# Mutating a minibinder against a putative restriction endonuclease domain

The target is a putative restriction endonuclease domain-containing protein from Actinomycetes.

Target sequence: MSAPAEHDTGRSSAPWLSEVLALPEEQLLGTRIEAVDGALLMSPAPTSSHQRLLQRLQRAMAPELPDDLELLPGVNVRCGESRLLSPDFVIVTCPDVATTWYPASEVLLAAEIESASTRVQDRIFEKALYAEALIPYYLLVDPEQEAATLYALADGDYLPHAKSEGGVLTLAEPVPAELDLRA

Starting binder sequence: SELKEELEELLEELAEFLEEELGFSEEEIENIVESFRFLAEKAGVEEAIKGAKSFFDSAKRVAEKNQ

This is the structural model for those sequences.
């Protein structure tokens, strides 16, 4: 893992973030690191099943994506001075920017696919953090239940905006899509 | 040694809180606790304690909002 590029647009690092980036790469091989209010949250590499579902969701959303939006897997999002999160994918409002992280203000949607190692973290903790960062949409996918909920930010909290039925989530916003969650 | 003992007591309290108040699984808690132990090894125990206290404060705030 390399250090994120310093962006010339005035983006600054949280004080402790540089300590994360100084860690030896061989100790970080195959892990994902998130930084949350003084914690380093390290996750094992996702399974191939997780990655197949991720890819399928991206393909379902990409065809109707307007030119001013871009869907990216595996990017970092700065959710405040002490928070660097790594959603499974995002939709950003600033296409074609070469960067290793995005400010939350440029993120329209963050998505997380639950695993046994992240279930409550995604449902409760990170959901609250994305809401505090004012990200307009949060997509939470539960592959074990073949279910998903799209949350929309309302008055500082996420409220359910669309829920899957029979393993399929149909979206009109933020982009039209039909997400098939069935294995 | 005293700082290491302080860290471990704090992590035990945090683990109990995450499980009881937020419903974190054993696997999720283990990952979080091990991350602080990793931080202690690489950046020092004092830094891990500061991080754990800050994270604990955030967890408490999230628990209050999640009522």
């Amino acid at each position: 893992m390399s250090a994120p590029a310093e962006h010339d647009t005035g983006r600054s690092s949280a004080p402790w973030l540089s300590e994360v980036l100084a860690l030896p790469e061989e100790q970080l091989l195959g892990t994902r690191i998130e930084a949350v209010d003084g914690a380093l949250l390290m996750s094992p590499a996702p399974t191939s099943s997780h990655q197949r579902l991720l890819q399928r969701l991206q393909r379902a959303m990409a065809p109707e994506l307007p030119d001013d939006l871009e869907l990216l897997p595996g990017v970092n999002v700065r959710c405040g001075e002490s928070r660097l999160l790594s959603p499974d994918f995002v939709i950003v409002t600033c296409p074609d920017v070469a960067t290793t992280w995005y400010p939350a203000s440029e993120v329209l949607l963050a998505a997380e696919i639950e695993s046994a190692s992240t279930r409550v973290q995604d449902r409760i903790f990170e959901k609250a953090l994305y809401a505090e960062a004012l990200i307009p949409y949060y997509l939470l996918v539960d592959p074990e239940q073949e279910a998903a909920t799209l949350y929309a930010l309302a008055d500082g909290d996420y409220l359910p905006h669309a829920k899957s039925e029979g393993g399929v989530l149909t979206l009109a916003e933020p982009v039209p899509a039909e997400l098939d969650l069935r294995a | 040694s005293e700082l290491k003992e302080e860290l471990e007591e704090l992590l035990e309290e945090l683990a109990e809180f995450l499980e009881e108040e937020l419903g974190f699984s054993e696997e999720e808690i283990e990952n979080i606790v091990e991350s602080f132990r990793f931080l202690a090894e690489k950046a020092g125990v004092e830094e891990a304690i500061k991080g754990a206290k800050s994270f604990f404060d955030s967890a408490k705030r999230v628990a209050e909002k999640n009522q």

None of these binders was made or tested, so every structure and binding effect below is a prediction.

## 1. E28Q, F36I, S54R and F55R

Together, these mutations were expected to hurt badly, and the mutant could not be placed reliably on the target. In the starting binder, Phe55 lay against the target's Val36, Ala39 and Phe125, a hydrophobic patch that probably suited arginine poorly. Binder Phe36 had covered target Gly38 and Ala39, Glu28 had hydrogen-bonded to the target backbone from Arg119 to Gln121, and Ser54 had grazed target Asp37. No single mutation could be blamed, and the starting design remained the current lead.

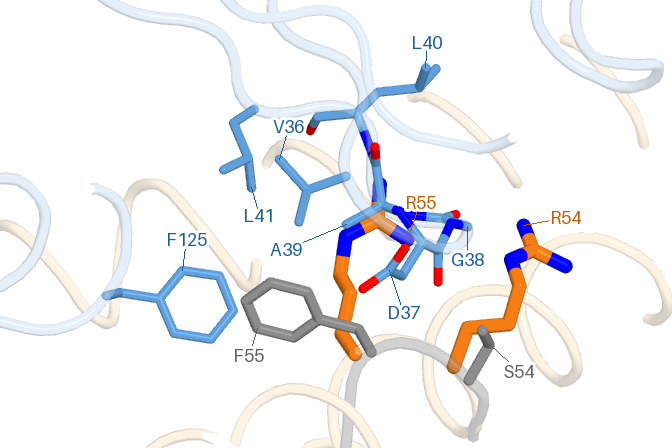
F55R and S54R are overlaid on the earlier pose near target Val36, Asp37, Ala39 and Phe125, with old side chains gray, new ones orange and target residues blue. Dashes in these pictures mark polar contacts in a single prediction; the text counts only contacts that most of the models share.

## 2. R61F

R61F was predicted to be harmless, but offered no gain and was not kept. Arg61, in the binder's third helix, had formed a salt bridge with target Glu132 while sitting near the like-charged Arg83. Phenylalanine only brushed Glu132, and binder Lys65 gained a hydrogen bond to the target's Gly156 backbone. Losing an attraction and a repulsion together may have evened out.

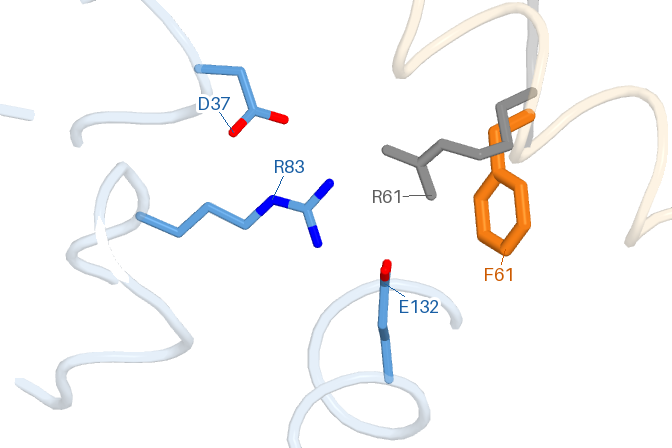
R61F is shown with target Asp37, Arg83 and Glu132.

## 3. F36Y and F55M

This pair was expected to hurt, and it was dropped. Binder Tyr36 kept the contacts with target Gly38 and Ala39. Met55 still reached the target's Val36 and Phe125, but lost Ala39 and the backbone hydrogen bond to Asp37, while binder Lys65 gained one to target Gly156. A flexible methionine may have filled the patch less well than a flat ring, though the tyrosine could also have contributed.

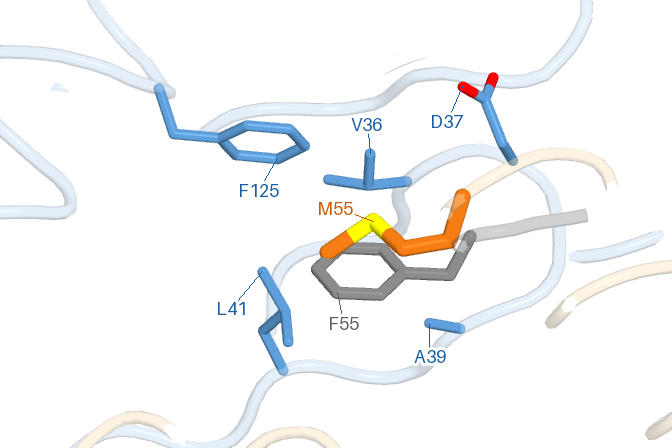
F55M is shown with target Val36, Asp37, Ala39 and Phe125.

## 4. S35R and E47Q

The prediction for S35R with E47Q was very harmful, with no trustworthy binding arrangement. Ser35, in the binder's second helix, had nestled against target Leu40 and hydrogen-bonded to its backbone, whereas binder Glu47 had no lasting contact. That made the arginine the likelier cause, since it may not have fitted where a small hydroxyl approached the strand so closely.

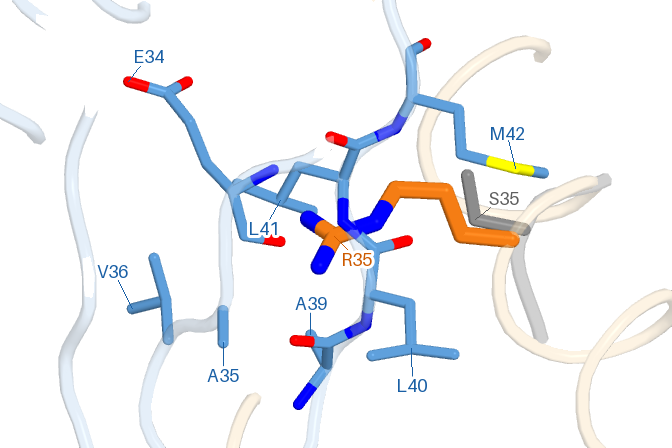
S35R is overlaid on the earlier pose near target Ala39, Leu40 and Leu41.

## 5. L39A

Shortening this second-helix side chain was predicted to be harmless, and the current lead stayed as it was. Binder Leu39 had only skimmed target Gly38, while the alanine rested against target Trp16. Elsewhere, binder Arg61 lost its salt bridge to target Glu132. The leucine's bulk appeared to contribute little.

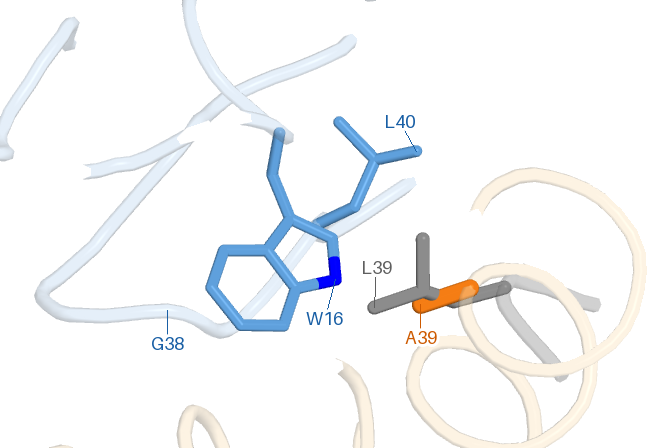
L39A is shown with target Trp16, Gly38 and Leu40.

## 6. E27S, F38E, A59D and R61T

This mutant was expected to hurt severely, and its position on the target was uncertain. Binder Phe38 had touched target Leu23, and Ala59 had been at the edge of target Phe125, so both mutations put carboxylates near hydrophobic side chains. That could have been costly. Binder Glu27, against target Ser117, and Arg61, paired with target Glu132, were replaced too, so the cause stayed unresolved.

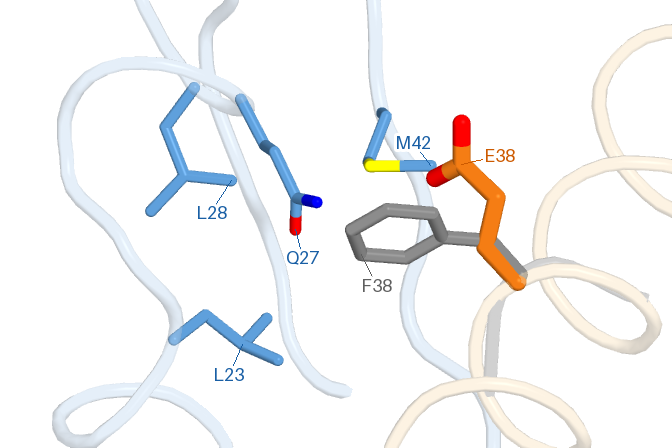
F38E is overlaid on the earlier pose near target Leu23, Gln27, Leu28 and Met42.

## 7. S58G

On its own, S58G was predicted to be harmful, and the model no longer settled on a clear binding mode. Ser58, in the binder's third helix, had touched target Asp37 and hydrogen-bonded to it. Glycine left no side chain to meet the target and also tends to destabilize helices. Either effect could have accounted for the decline.

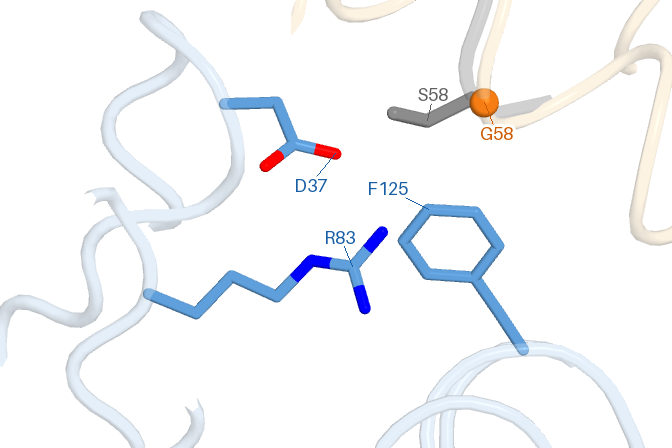
S58G is shown with target Asp37, Arg83 and Phe125.

## 8. S25N

S25N was expected neither to help nor to hurt, and was not carried forward. Ser25, in the loop between the binder's first two helices, made no consistent contact. Asparagine reached the backbone of target Ala116 with a hydrogen bond, but such a bond at an exposed edge may do little more than replace one with water.

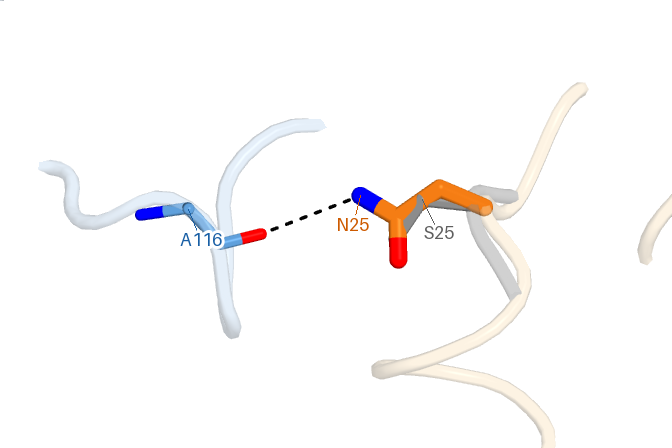
S25N is shown with target Ala116.

## 9. E27Y, F36P, K42L and F55E

These mutations were predicted to be highly harmful, leaving no dependable model of the complex. Binder Glu55 brought a charge to the hydrophobic patch of target Val36, Ala39 and Phe125, close to the acidic Asp37. Pro36 removed the ring covering target Gly38 and Ala39 and probably distorted the binder's second helix. Binder Glu27 had touched target Ser117 and Lys42 had no persistent partner, but neither mutation could be judged separately.

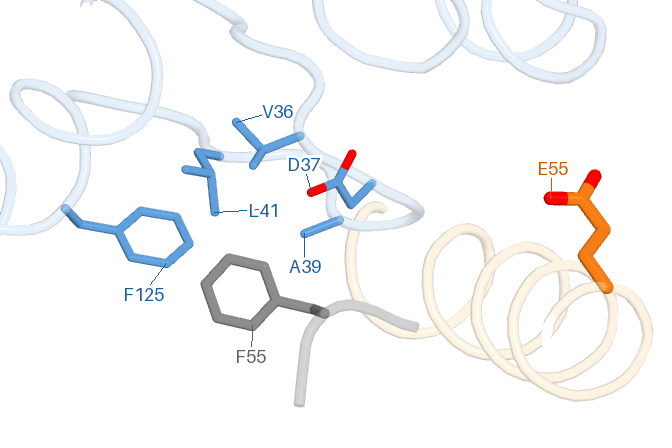
F55E is overlaid on the earlier pose near target Val36, Asp37, Ala39 and Phe125.

## 10. L39V

L39V was expected to help, and the mutant became the current lead. Where leucine had just reached target Gly38, the binder's new Val39 sat against target Trp16 and Leu40. Alanine had reached Trp16 without any benefit, so the compact, branched valine seemed to offer a better fit than either the smaller or the longer side chain.

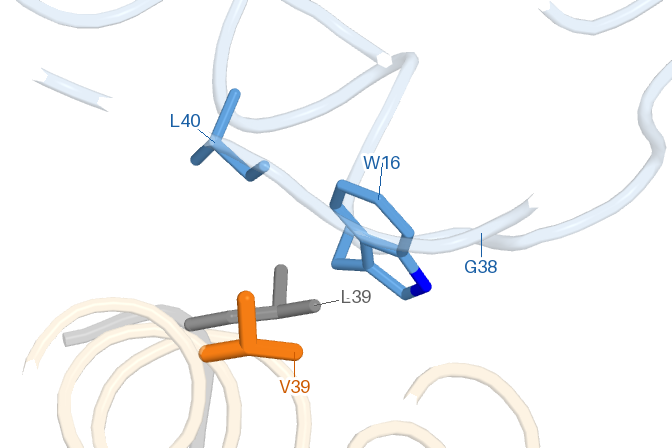
L39V is shown with target Trp16, Gly38 and Leu40.

## 11. K4E, E19K, F36Y and V39P

Compared with the new lead, this combination was predicted to be harmful. Binder Pro39 lost valine's contacts with target Trp16 and Leu40, and may have kinked the helix. Binder Tyr36 still touched target Ala39, and the first-helix charge swaps at 4 and 19 stayed clear of the target. The salt bridge from binder Arg61 to target Glu132 also disappeared. Proline was the obvious suspect, though it was not tested alone.

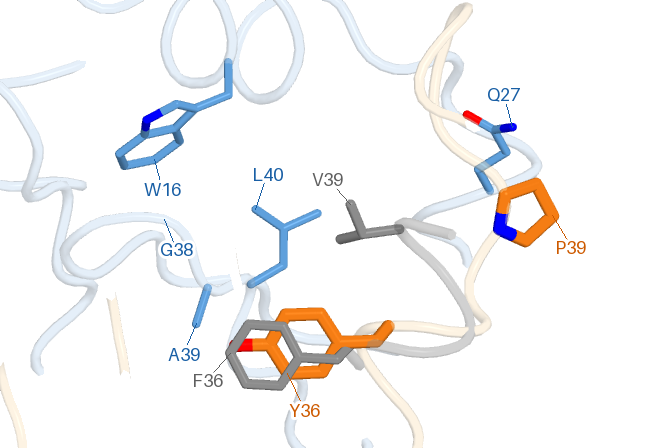
F36Y and V39P are shown with target Trp16, Gly38, Ala39 and Leu40.

## 12. L22M and S58F

L22M with S58F was predicted to be helpful, and both were carried forward. Binder Phe58 gave up serine's hydrogen bond to target Asp37 and spread across Phe125, Ala128, Leu129 and Glu132 on a target helix. Binder Met22 also met target Phe125, whereas leucine had only skirted Val120 and Ile124. Burying more hydrophobic surface plausibly outweighed the lost bond, although the two mutations were not separated.

The binder also shifted. Its Glu28 left target Ser117 and formed a salt bridge with Arg119, at the price of approaching Asp122. Binder Ile32 gained target Ala39, while Phe24 moved off target Val120 and Gln121.

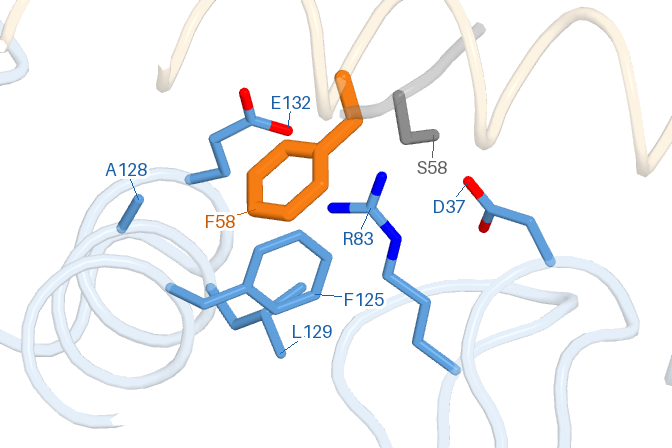
S58F is shown with target Phe125, Ala128, Leu129 and Glu132.

## 13. F36K and A43S

These two were expected to hurt a great deal. Binder Lys36 kept touching target Gly38 and Ala39 and hydrogen-bonded to the Asp37 backbone, but Ser43 loosened alanine's contact with target Pro15. Binder Ile32 lost target Leu41, and Phe55 lost its hydrogen bond to Asp37. New contacts from binder residues 22, 24 and 28 to target Gln121 and Arg119 did not compensate. The ring at 36 may have helped seat its neighbors against the target strand.

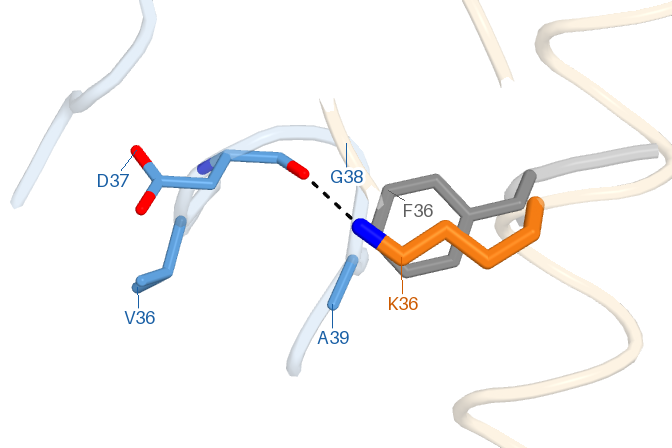
F36K is shown with target Val36, Asp37, Gly38 and Ala39.

## 14. E47D, S54K, F55L and F58V

A strongly harmful effect was predicted, and the mutant's placement was unreliable. Both binder rings beside target Phe125, at 55 and 58, became smaller aliphatic groups that probably left the surface underfilled. Lysine also replaced binder Ser54, which in the current lead hydrogen-bonded to target Asp37. Binder Glu47 had made only glancing contact with target Ala14, Pro15 and Trp16.

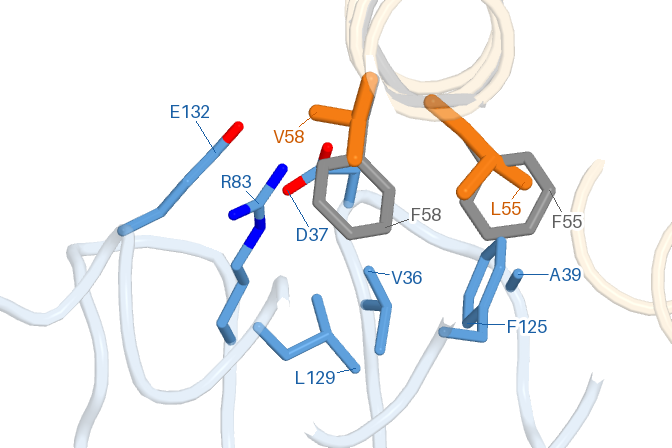
F58V and F55L are overlaid on the earlier pose near target Val36, Ala39, Phe125 and Leu129.

## 15. M22L, G23Q, N31K and F38R

This set was expected to help, and it became the current lead. Binder Leu22 traded methionine's contact with target Phe125 for a backbone hydrogen bond to Gln121, and Gln23 kept glycine's backbone bond to target Arg119. Binder Lys31, like the asparagine, had no regular partner, and Arg38 brushed target Leu40 where phenylalanine had brushed Glu19. Binder Ser35 gained a hydrogen bond to the target's Gly38 backbone. These modest changes did not clearly explain the gain, though they suggested that Met22 was dispensable.

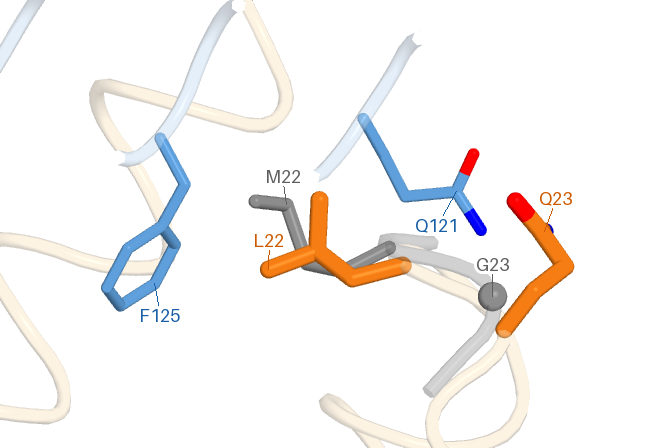
G23Q and M22L are shown with target Gln121 and Phe125.

## 16. F58Y

Adding this one hydroxyl was predicted to be very harmful. Binder Tyr58 kept the ring's contacts, reached target Arg83, and hydrogen-bonded to the backbone of target Phe125 and Leu129. Meanwhile, binder Glu28 exchanged its salt bridge with target Arg119 for a hydrogen bond to Gln121. The contacts alone did not explain so large a drop, but burying a hydroxyl against an already hydrogen-bonded helix may have cost more than it returned.

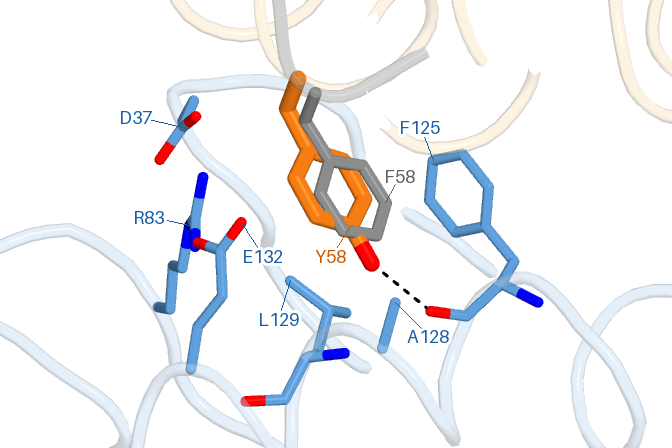
F58Y is shown with target Arg83, Phe125, Ala128, Leu129 and Glu132.

## 17. Q23E, F36N, S54H and F58V

This group was expected to hurt substantially, and no convincing complex emerged. It removed the binder's Phe36 ring from target Asp37, Gly38 and Ala39, and shrank Phe58 where it met the target's Phe125 helix. It also replaced binder Ser54, a partner of target Asp37, and Gln23, whose backbone had bonded to target Arg119. Losing both rings was a plausible cause, though not an isolated one.

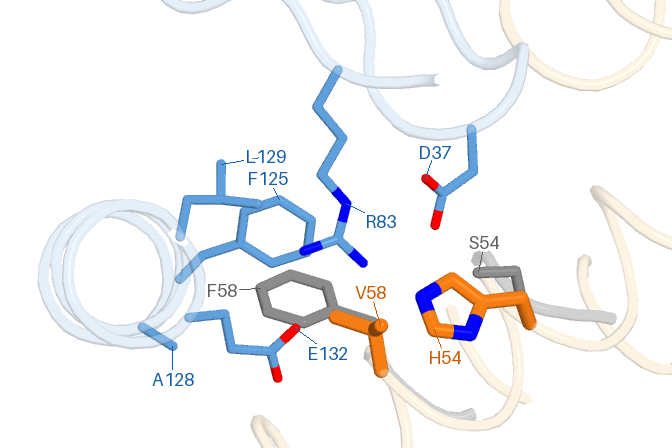
F58V and S54H are overlaid on the earlier pose near target Asp37, Phe125, Leu129 and Glu132.

## The best design and what the target wants

Mutant 15 was the best design, predicted to bind far better than the start and with a confidently modelled interface. It carried G23Q, N31K, F38R, L39V and S58F, with position 22 back to leucine.

Final binder sequence: SELKEELEELLEELAEFLEEELQFSEEEIEKIVESFRRVAEKAGVEEAIKGAKSFFDFAKRVAEKNQ

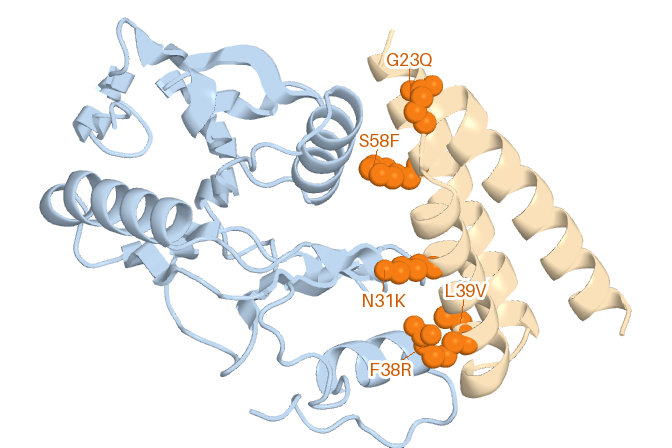
The final complex is shown with the target pale blue, the binder pale orange and side chains that differ from the start as orange spheres.

The predictions favored hydrophobic cover for the target's Val36 to Leu41 segment and the helix face around Phe125. On the binder, that meant phenylalanine at 36, 55 and 58, supported by Phe24, Ile32 and Val62, with a compact valine at 39 against target Trp16. Evidence from single mutations was strongest for positions 39 and 58, while the case for 36 and 55 rested on combinations.

Small serines at binder positions 35 and 54 suited the close approach to the target's Gly38 and Leu40 backbone and to Asp37. Binder Glu28, Arg61 and Lys65 paired with target Arg119, Glu132 and Asp157, although Arg61 appeared replaceable.

The predictions argued against glycine or tyrosine at binder position 58 and, less directly, against charges at 36 or 55, long side chains at 35 or 54, and proline in the second helix. They favored a close hydrophobic fit over simply adding hydrogen bonds.